# Mutating an antibody Fv against a Nakamurella CBS domain protein

Our target is a CBS domain containing protein from Nakamurella: MTSPRTAQPTDPVTRIMTTSVATIDAGASWAQALAELVGNQIGAVVLIDDNERIGLVSERDLIYALAQGEVDLQTRQVEEIATFDLIWAPADTSIAQAGSMMVDAEIRHLPVGDGHEVLGMISARDVLEVLVAAQRASLAGAR

Our starting Fv, with VH and VL each numbered sequentially: VH: QVQLQQSGTELKKPGASVKISCKATGYTFRSLIMEWIKQRPGHGLEWIGEIIPGYDITNYNENFKGKATFTANTSSNTVYMQLSSLTSEDSAVYYCARFRVGRGFAYWGQGTLVTVSA VL: DIVMTQSQKFMSTSVGDRVSVTCKASQNIRRFLAWYQEKPGQSPKTLIYSASKRYSGVPDRFTGSASGTDFTLTITNVQSEDLAEYFCQQLEINPKTFGGGTKLEIK

Predicted structure:
Amino acid sequence: MTSPRTAQPTDPVTRIMTTSVATIDAGASWAQALAELVGNQIGAVVLIDDNERIGLVSERDLIYALAQGEVDLQTRQVEEIATFDLIWAPADTSIAQAGSMMVDAEIRHLPVGDGHEVLGMISARDVLEVLVAAQRASLAGAR
Amino acid sequence: QVQLQQSGTELKKPGASVKISCKATGYTFRSLIMEWIKQRPGHGLEWIGEIIPGYDITNYNENFKGKATFTANTSSNTVYMQLSSLTSEDSAVYYCARFRVGRGFAYWGQGTLVTVSA
Amino acid sequence: DIVMTQSQKFMSTSVGDRVSVTCKASQNIRRFLAWYQEKPGQSPKTLIYSASKRYSGVPDRFTGSASGTDFTLTITNVQSEDLAEYFCQQLEINPKTFGGGTKLEIK
């Protein structure tokens, strides 16, 4: 098996994005969101409802909500704590640009798409892996 | 509502090519991820690949590289799959389907029967 | 490539019964699995996505479940219109491979 060429920071995000994105319904409970995050070992879950509304709920969102002292995991709905005003990476955004967007917005997950449909997701870890690989290659060539 | 209309039945000779169309209606084309699936009688379903037409991004199953080629006409909301160097093993029903991230294959076309015989 | 195995190619049941169609992935796919129903003469129809979530309009007698890499589509109160072939598909990584299918016959 031959690997495709190693992704570079200048490549578009579509090179490294995943289309296997965990989702929940907007009416889902906080307990259901926690189960998805834990069960899939992921840091954020996407809300996609029947009306095509796209939201995001992160581990941070749930931790903040739980820290407020209200604990009714079964009846509270994720849409209460989700972000719907998302920052999107257009499909032609470079991996390096996506990293910059995440740093500037202090987010760890970035939907790829046009603001209406999700094409994929990338994480800060995905970007980091590409940047680290590029740095290692540069240092090896400079020896 | 999203609807996928595929081109009609094709009868071809071995060695020929065929081009199947799939037109999406009721949807904005730019964010469309379109999947292609092969179904031979008795062989179940086989994923051929996918195209993101607005960006001309394609992913092929290795088993279909060199056999299938995807193209798109974004002004007509239509994707195409061309099958080259046809053999009897290419006789099948071919489906297009819209992949929705987080929802799987949300909408299926009606299928296009391709028959290859001498 | 991830191999999806549906070990039972044929199953026979009666109206009102409970039946389970199984599918095993060759490696961890988390919950990125879908179930499809293909009735004679019709295009496939998506029943289940994300291992256990029903598509809108799918009767609640269809349920999906997962344990590790073992996935199950359970049909309760089987109806005559459930005569179909059922396929699983993994959506974790390309190529998005399908199981071999299970034909359900209704007596």
């Amino acid at each position: 098996m031959t690997s495709p060429r190693t992704a570079q920071p200048t490549d578009p995000v579509t090179r490294i994005m995943t289309t296997s994105v965990a989702t929940i319904d907007a009416g889902a409970s906080w307990a259901q969101a926690l189960a998805e995050l834990v069960g899939n070992q992921i840091g954020a879950v996407v809300l996609i409802d029947d009306n095509e509304r796209i939201g995001l709920v992160s581990e941070r969102d749930l931790i903040y909500a739980l820290a407020q002292g209200e604990v009714d995991l079964q009846t509270r709905q994720v849409e209460e704590i989700a972000t719907f005003d998302l920052i999107w990476a257009p499909a032609d955004t470079s991996i390096a640009q996506a990293g910059s967007m995440m740093v500037d917005a202090e987010i760890r997950h970035l939907p790829v798409g046009d603001g209406h449909e999700v094409l994929g997701m990338i994480s800060a870890r995905d970007v980091l892996e590409v940047l680290v690989a590029a740095q290692r290659a540069s240092l090896a060539g400079a020896r | 509502q999203v609807q996928l209309q595929q081109s009609g039945t094709e009868l071809k000779k071995p060695g020929a090519s065929v081009k199947i169309s799939c037109k999406a209606t009721g949807y904005t084309f730019r964010s469309l991820i379109m999947e292609w699936i092969k179904q031979r009688p008795g062989h179940g379903l086989e994923w051929i690949g996918e195209i993101i037409p607005g960006y001309d991004i394609t992913n092929y199953n290795e088993n279909f590289k060199g056999k299938a080629t995807f193209t798109a006409n974004t002004s007509s909301n239509t994707v195409y799959m061309q099958l080259s160097s046809l053999t009897s093993e290419d006789s099948a029903v071919y489906y297009c389907a819209r992949f929705r991230v987080g929802r799987g294959f949300a909408y299926w076309g009606q299928g296009t029967l391709v028959t290859v015989s001498a | 490539d991830i191999v999806m195995t549906q070990s039972q190619k044929f199953m026979s049941t009666s109206v009102g019964d409970r039946v389970s169609v199984t599918c095993k992935a060759s490696q961890n796919i988390r919950r990125f699995l879908a179930w499809y129903q293909e009735k004679p003469g019709q295009s496939p129809k998506t029943l289940i996505y994300s291992a256990s979530k029903r598509y809108s309009g799918v009767p609640d007698r269809f349920t999906g479940s997962a344990s590790g890499t073992d996935f199950t589509l359970t049909i309760t109160n089987v109806q005559s219109e459930d005569l179909a072939e059922y396929f699983c598909q993994q959506l974790e990584i390309n190529p998005k491979t399908f199981g071999g299918g299970t034909k359900l016959e209704i007596k």

Nothing here is measured in a laboratory; both structures and binding outcomes are computed predictions.

1. We begin with VH p.Arg103Asn / VL p.Glu92His. VH Arg103 forms a salt bridge with target Asp25 and hydrogen-bonds to the backbone of target Ile48, while the VL Glu92 backbone bonds to target Ser20. The variant is a far poorer predicted binder. The histidine adds a bond to target Ser20, but the asparagine finds no lasting partner, and VH Gly102 loses its bond to target Thr23. Perhaps a small polar residue sits poorly near target Ile48, though either mutation could be responsible. The starting design remains the template, our best design so far.

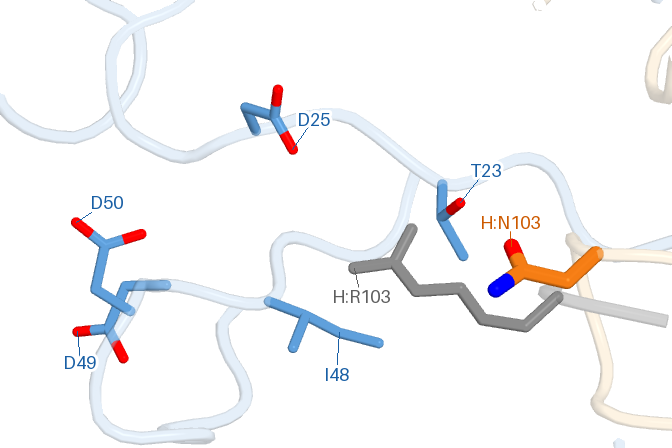
VH p.Arg103Asn, with the old side chain gray, the new one orange, and target residues including Thr23, Asp25 and Ile48 blue. These views use one predicted model apiece and draw its polar contacts as dashes; a bond that most other predictions lack is treated as absent in the text.

2. Next comes VH p.Tyr27Asn / VL p.Phe32Tyr. VH Tyr27 hydrogen-bonds to target Glu117, and VL Phe32 rests against target Ser20, Val21 and Ala22. This design is predicted to bind much worse. It cannot be placed reliably on the target, so we have no new contacts to interpret and cannot single out either mutation.

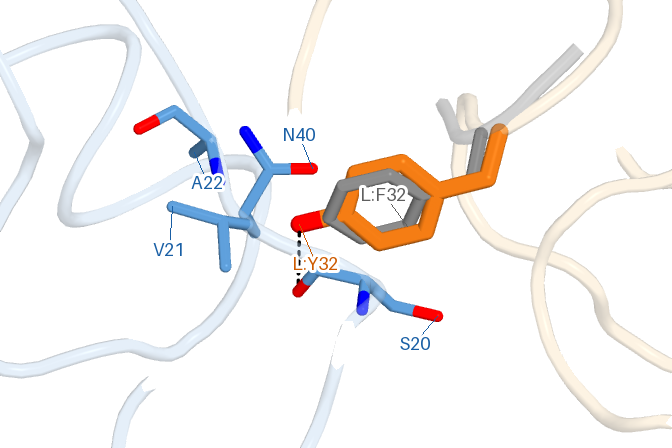
VL p.Phe32Tyr beside target Ser20, Val21, Ala22 and Asn40.

3. Now consider VH p.Val101Tyr. This CDR-H3 valine nestles among target Thr19, Val21, Val118 and Leu119. By the model, the variant is far less likely to bind. No trustworthy complex emerges. Probably this largely hydrophobic site accommodates a compact side chain but has no room for a phenol ring.

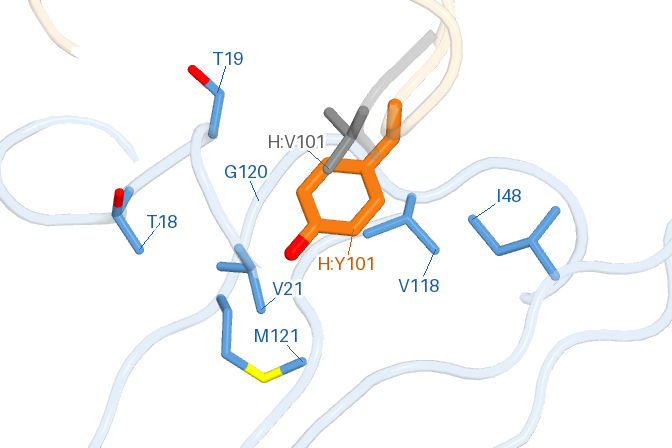
VH p.Val101Tyr among target Thr19, Val21, Ile48 and Val118.

4. With VH p.Arg103Ile, we again replace the arginine that reaches target Asp25 and Ile48. Predicted binding is about the same. Isoleucine makes no persistent contact, VH Val101 loses target Thr19, and VH Gly102 loses target Thr23. Those losses also occur in step 1, so by themselves they seem unable to explain that decline. We keep the template.

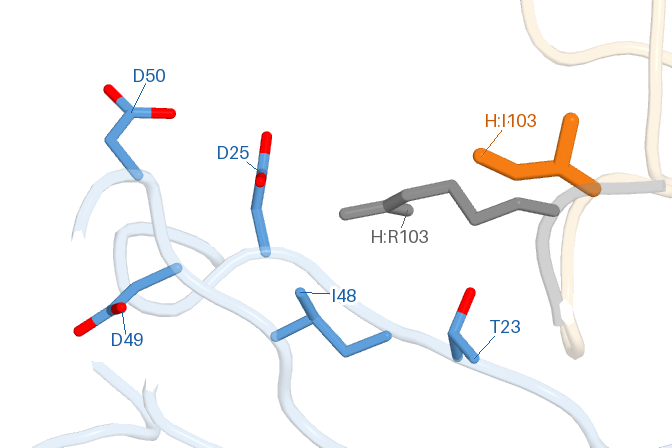
VH p.Arg103Ile near target Thr23, Asp25 and Ile48.

5. In CDR-H1, VH p.Ser31Pro replaces a serine that hydrogen-bonds to target Asp114 and touches target Glu117. The result is a comparable predicted binder, and the template stays. Proline lies against target Asp114 without the hydrogen bond, which suggests that this bond contributes little.

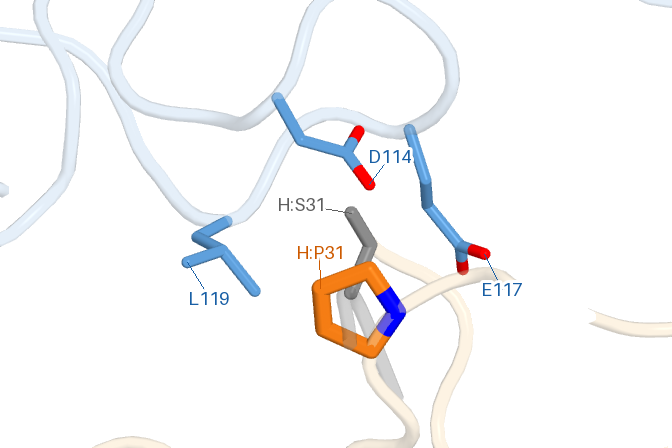
VH p.Ser31Pro with target Asp114, Glu117 and Leu119.

6. VH p.Ser31Arg / VH p.Arg100Tyr changes that same serine, along with an arginine salt-bridged to target Glu52. The pair is predicted to bind worse, and we discard it. Both new residues only graze target Glu117. The cost may come from giving up polar contacts without forming a new salt bridge, but we cannot divide it between the mutations.

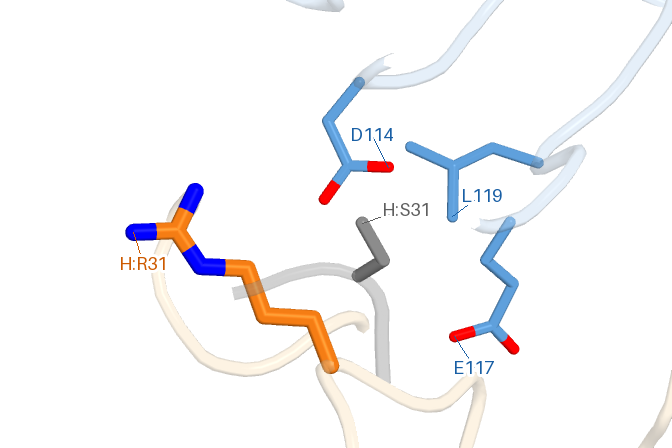
VH p.Ser31Arg with target Asp114, Glu117 and Leu119.

7. Within CDR-H3, we try VH p.Phe99Leu / VH p.Arg103Leu. The phenylalanine leans on target Thr19, and the arginine engages target Asp25 and Ile48. This is a better predicted binder, and it becomes the template. Yet VH Leu99 has no stable contact, and VH Leu103 only brushes target Thr23 and Ile48, so the contacts do not explain the gain. The leucines might favor a suitable loop shape.

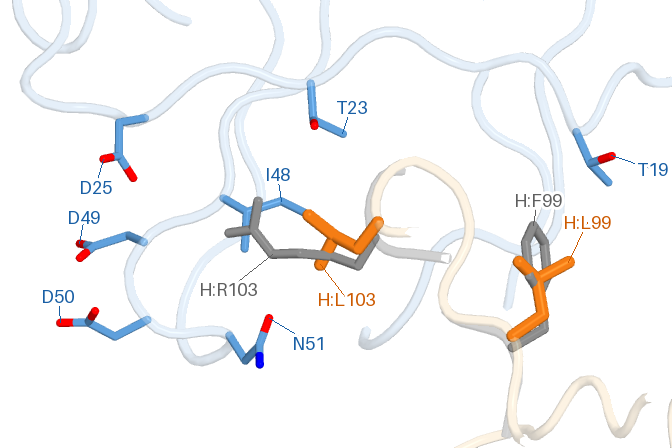
VH p.Phe99Leu / VH p.Arg103Leu near target Thr19, Thr23, Asp25 and Ile48.

8. Take VH p.Arg30Ser / VH p.Leu103Gly. In this template, VH Arg30 lies against target Glu117, while the leucine skims target Thr23 and Ile48. The model finds the variant much less likely to bind, so neither mutation is kept. Its placement is too uncertain to read contacts from. Glycine may loosen CDR-H3, or removing a positive charge near the target glutamate may matter.

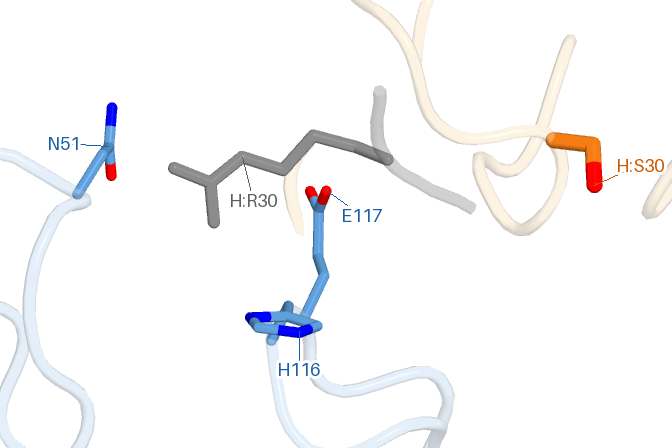
VH p.Arg30Ser, laid onto the template's pose, near target Asn51, His116 and Glu117.

9. VH p.Arg98Tyr replaces a CDR-H3 arginine that forms a salt bridge with target Glu117. We get a poorer predicted binder and retain the arginine. Tyrosine scarcely reaches the glutamate. Because this mutation stands alone, we can reasonably infer that the charge pair is valuable.

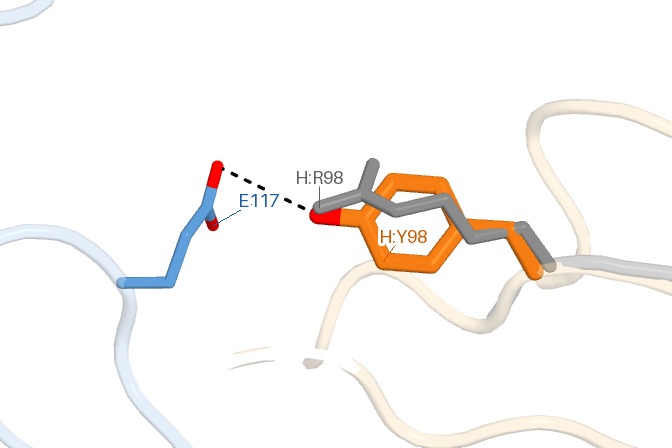
VH p.Arg98Tyr beside target Glu117.

10. VH p.Ile33Trp replaces a CDR-H1 isoleucine that touches target Leu119. The variant is predicted to bind better and takes over as the template. Tryptophan extends across target Met17 and Thr19 and hydrogen-bonds to the backbone of target Leu119. Its broad ring probably covers surface that isoleucine leaves exposed.

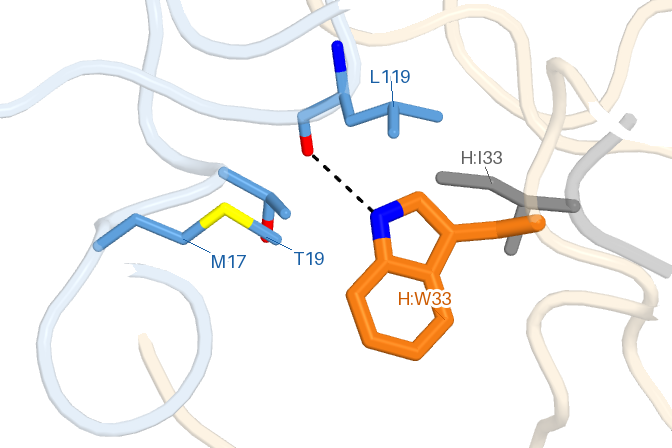
VH p.Ile33Trp with target Met17, Thr19 and Leu119.

11. We turn to VH p.Leu32Arg / VH p.Ile57Phe. The leucine contacts target Glu117, and the CDR-H2 isoleucine contacts target Thr14. By the model, this design is more likely to bind, so both mutations enter the template. VH Arg32 forms salt bridges with target Asp114 and Glu117, while VH Phe57 stays against target Thr14. Nearby, VH Ser31 gains packing with target Asp114, and VH Tyr55 with target Asp92. Charge complementarity is a plausible contributor, but this step does not separate it from the effect of the larger ring.

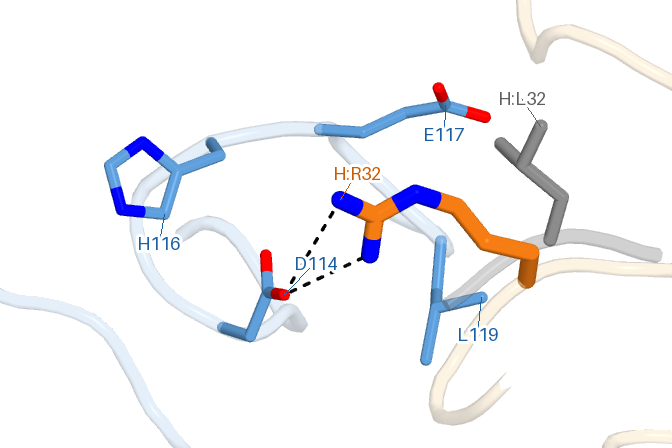
VH p.Leu32Arg near target Asp114, His116 and Glu117.

12. VH p.Ser31Asn / VH p.Trp33Phe changes the serine beside target Asp114 and the tryptophan covering target Met17, Thr19 and Leu119. The variant is predicted to bind about equally well, leaving the template in place. Asparagine makes only marginal contact. Phenylalanine preserves the packing but loses the hydrogen bond, while VH Tyr55 gains one to the backbone of target Ala91. Aromatic coverage may therefore matter more than the tryptophan's bond, although compensation is possible.

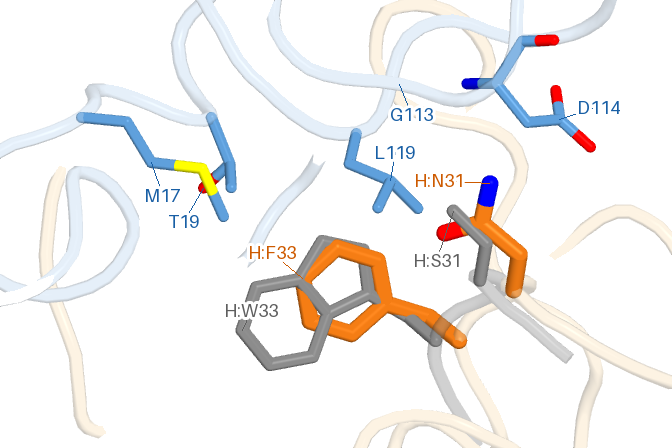
VH p.Ser31Asn / VH p.Trp33Phe with target Met17, Thr19, Asp114 and Leu119.

13. Consider VH p.Arg98Tyr / VL p.Arg30Tyr. VH Arg98 pairs with target Glu117, and VL Arg30 rests on target Asn40 and bonds to its backbone. The combination is a poorer predicted binder and is set aside. VH Tyr98 hydrogen-bonds to target Glu117, VL Tyr30 touches target Asn40 and bonds to target Gln41, and VH Arg100 picks up a salt bridge to target Glu117. Given step 9, these contacts probably cannot make up for losing VH Arg98, though the VL mutation's own effect is unknown.

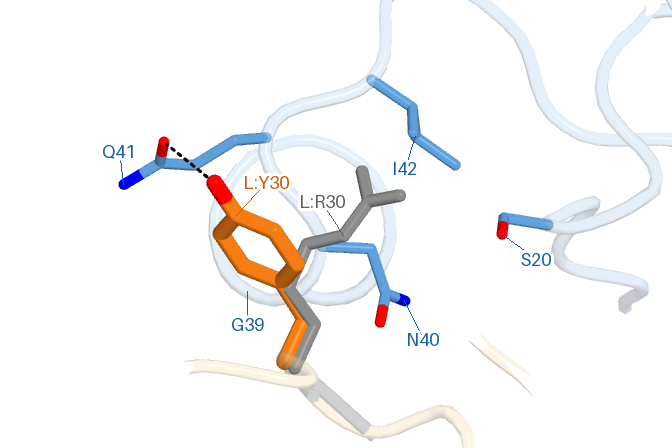
VL p.Arg30Tyr near target Asn40, Gln41 and Ile42.

14. VH p.Tyr55Leu / VL p.Lys96Ser replaces a tyrosine lying against target Ala91 and Asp92 and a lysine just reaching target Thr19. Predicted binding is essentially unchanged, and the template stays. Leucine keeps the contact with target Ala91, while serine has no regular partner. At target Ser20, a bond from VL Leu91 disappears and another from VL Glu92 appears. Neither replaced side chain seems essential.

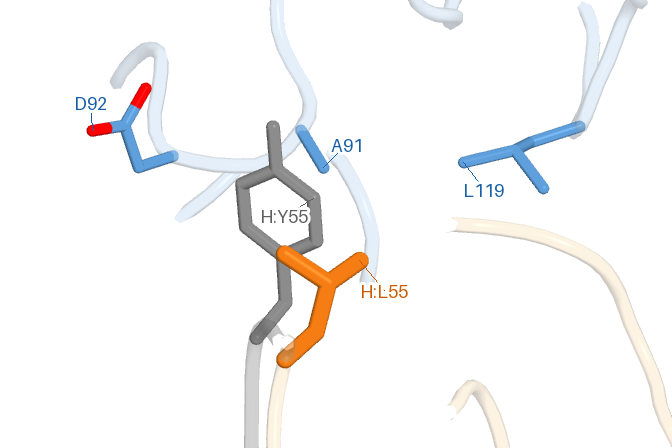
VH p.Tyr55Leu with target Ala91, Asp92 and Leu119.

The best design overall is the template from step 11, carrying VH p.Leu32Arg / VH p.Ile33Trp / VH p.Ile57Phe / VH p.Phe99Leu / VH p.Arg103Leu, with VL unchanged. It is a far better predicted binder than the starting Fv, and its interface is modelled with confidence.

Its sequence is: VH: QVQLQQSGTELKKPGASVKISCKATGYTFRSRWMEWIKQRPGHGLEWIGEIIPGYDFTNYNENFKGKATFTANTSSNTVYMQLSSLTSEDSAVYYCARLRVGLGFAYWGQGTLVTVSA VL: DIVMTQSQKFMSTSVGDRVSVTCKASQNIRRFLAWYQEKPGQSPKTLIYSASKRYSGVPDRFTGSASGTDFTLTITNVQSEDLAEYFCQQLEINPKTFGGGTKLEIK

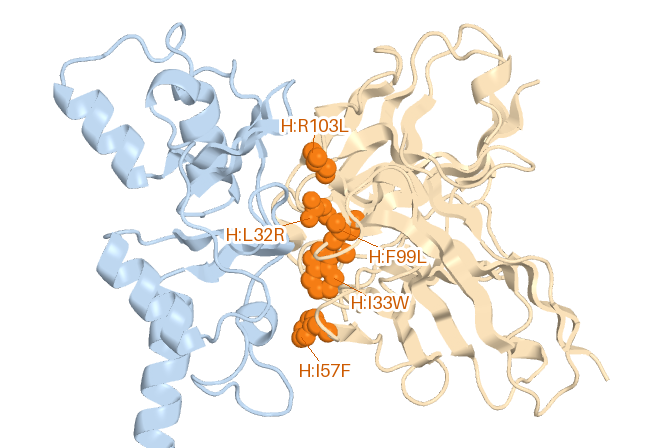
The whole final complex, with the target pale blue, the binder pale orange, and side chains that differ from the start as orange spheres.

So what does this target want? The predictions favor positive charge facing target Asp114 and Glu117, supplied by VH Arg32 and VH Arg98. They favor an aromatic ring at VH 33, over target Met17, Thr19 and Leu119, and a compact hydrophobic residue at VH 101, against target Val21 and Val118. Phenylalanine at VH 57 and leucines at VH 99 and VH 103 belong to the favored design, although, like VH Arg32, they arrive in paired mutations.

That design also keeps VL Phe32 against target Ser20 and Val21, VL Lys53 paired with target Glu36, and VL Arg30 and VL Arg31 at target Asn40. Backbone bonds run from VH Gly102 to target Thr23, and from VL Leu91 and VL Glu92 to target Ser20.

There appears to be some freedom at VH 31 and VH 55, and the salt bridge to target Asp25 looks dispensable. The predictions argue against a bulky ring at VH 101 and against removing the charge at VH 98. More tentatively, since the evidence comes from pairs, they disfavor asparagine or glycine at VH 103 and tyrosine at VL 32.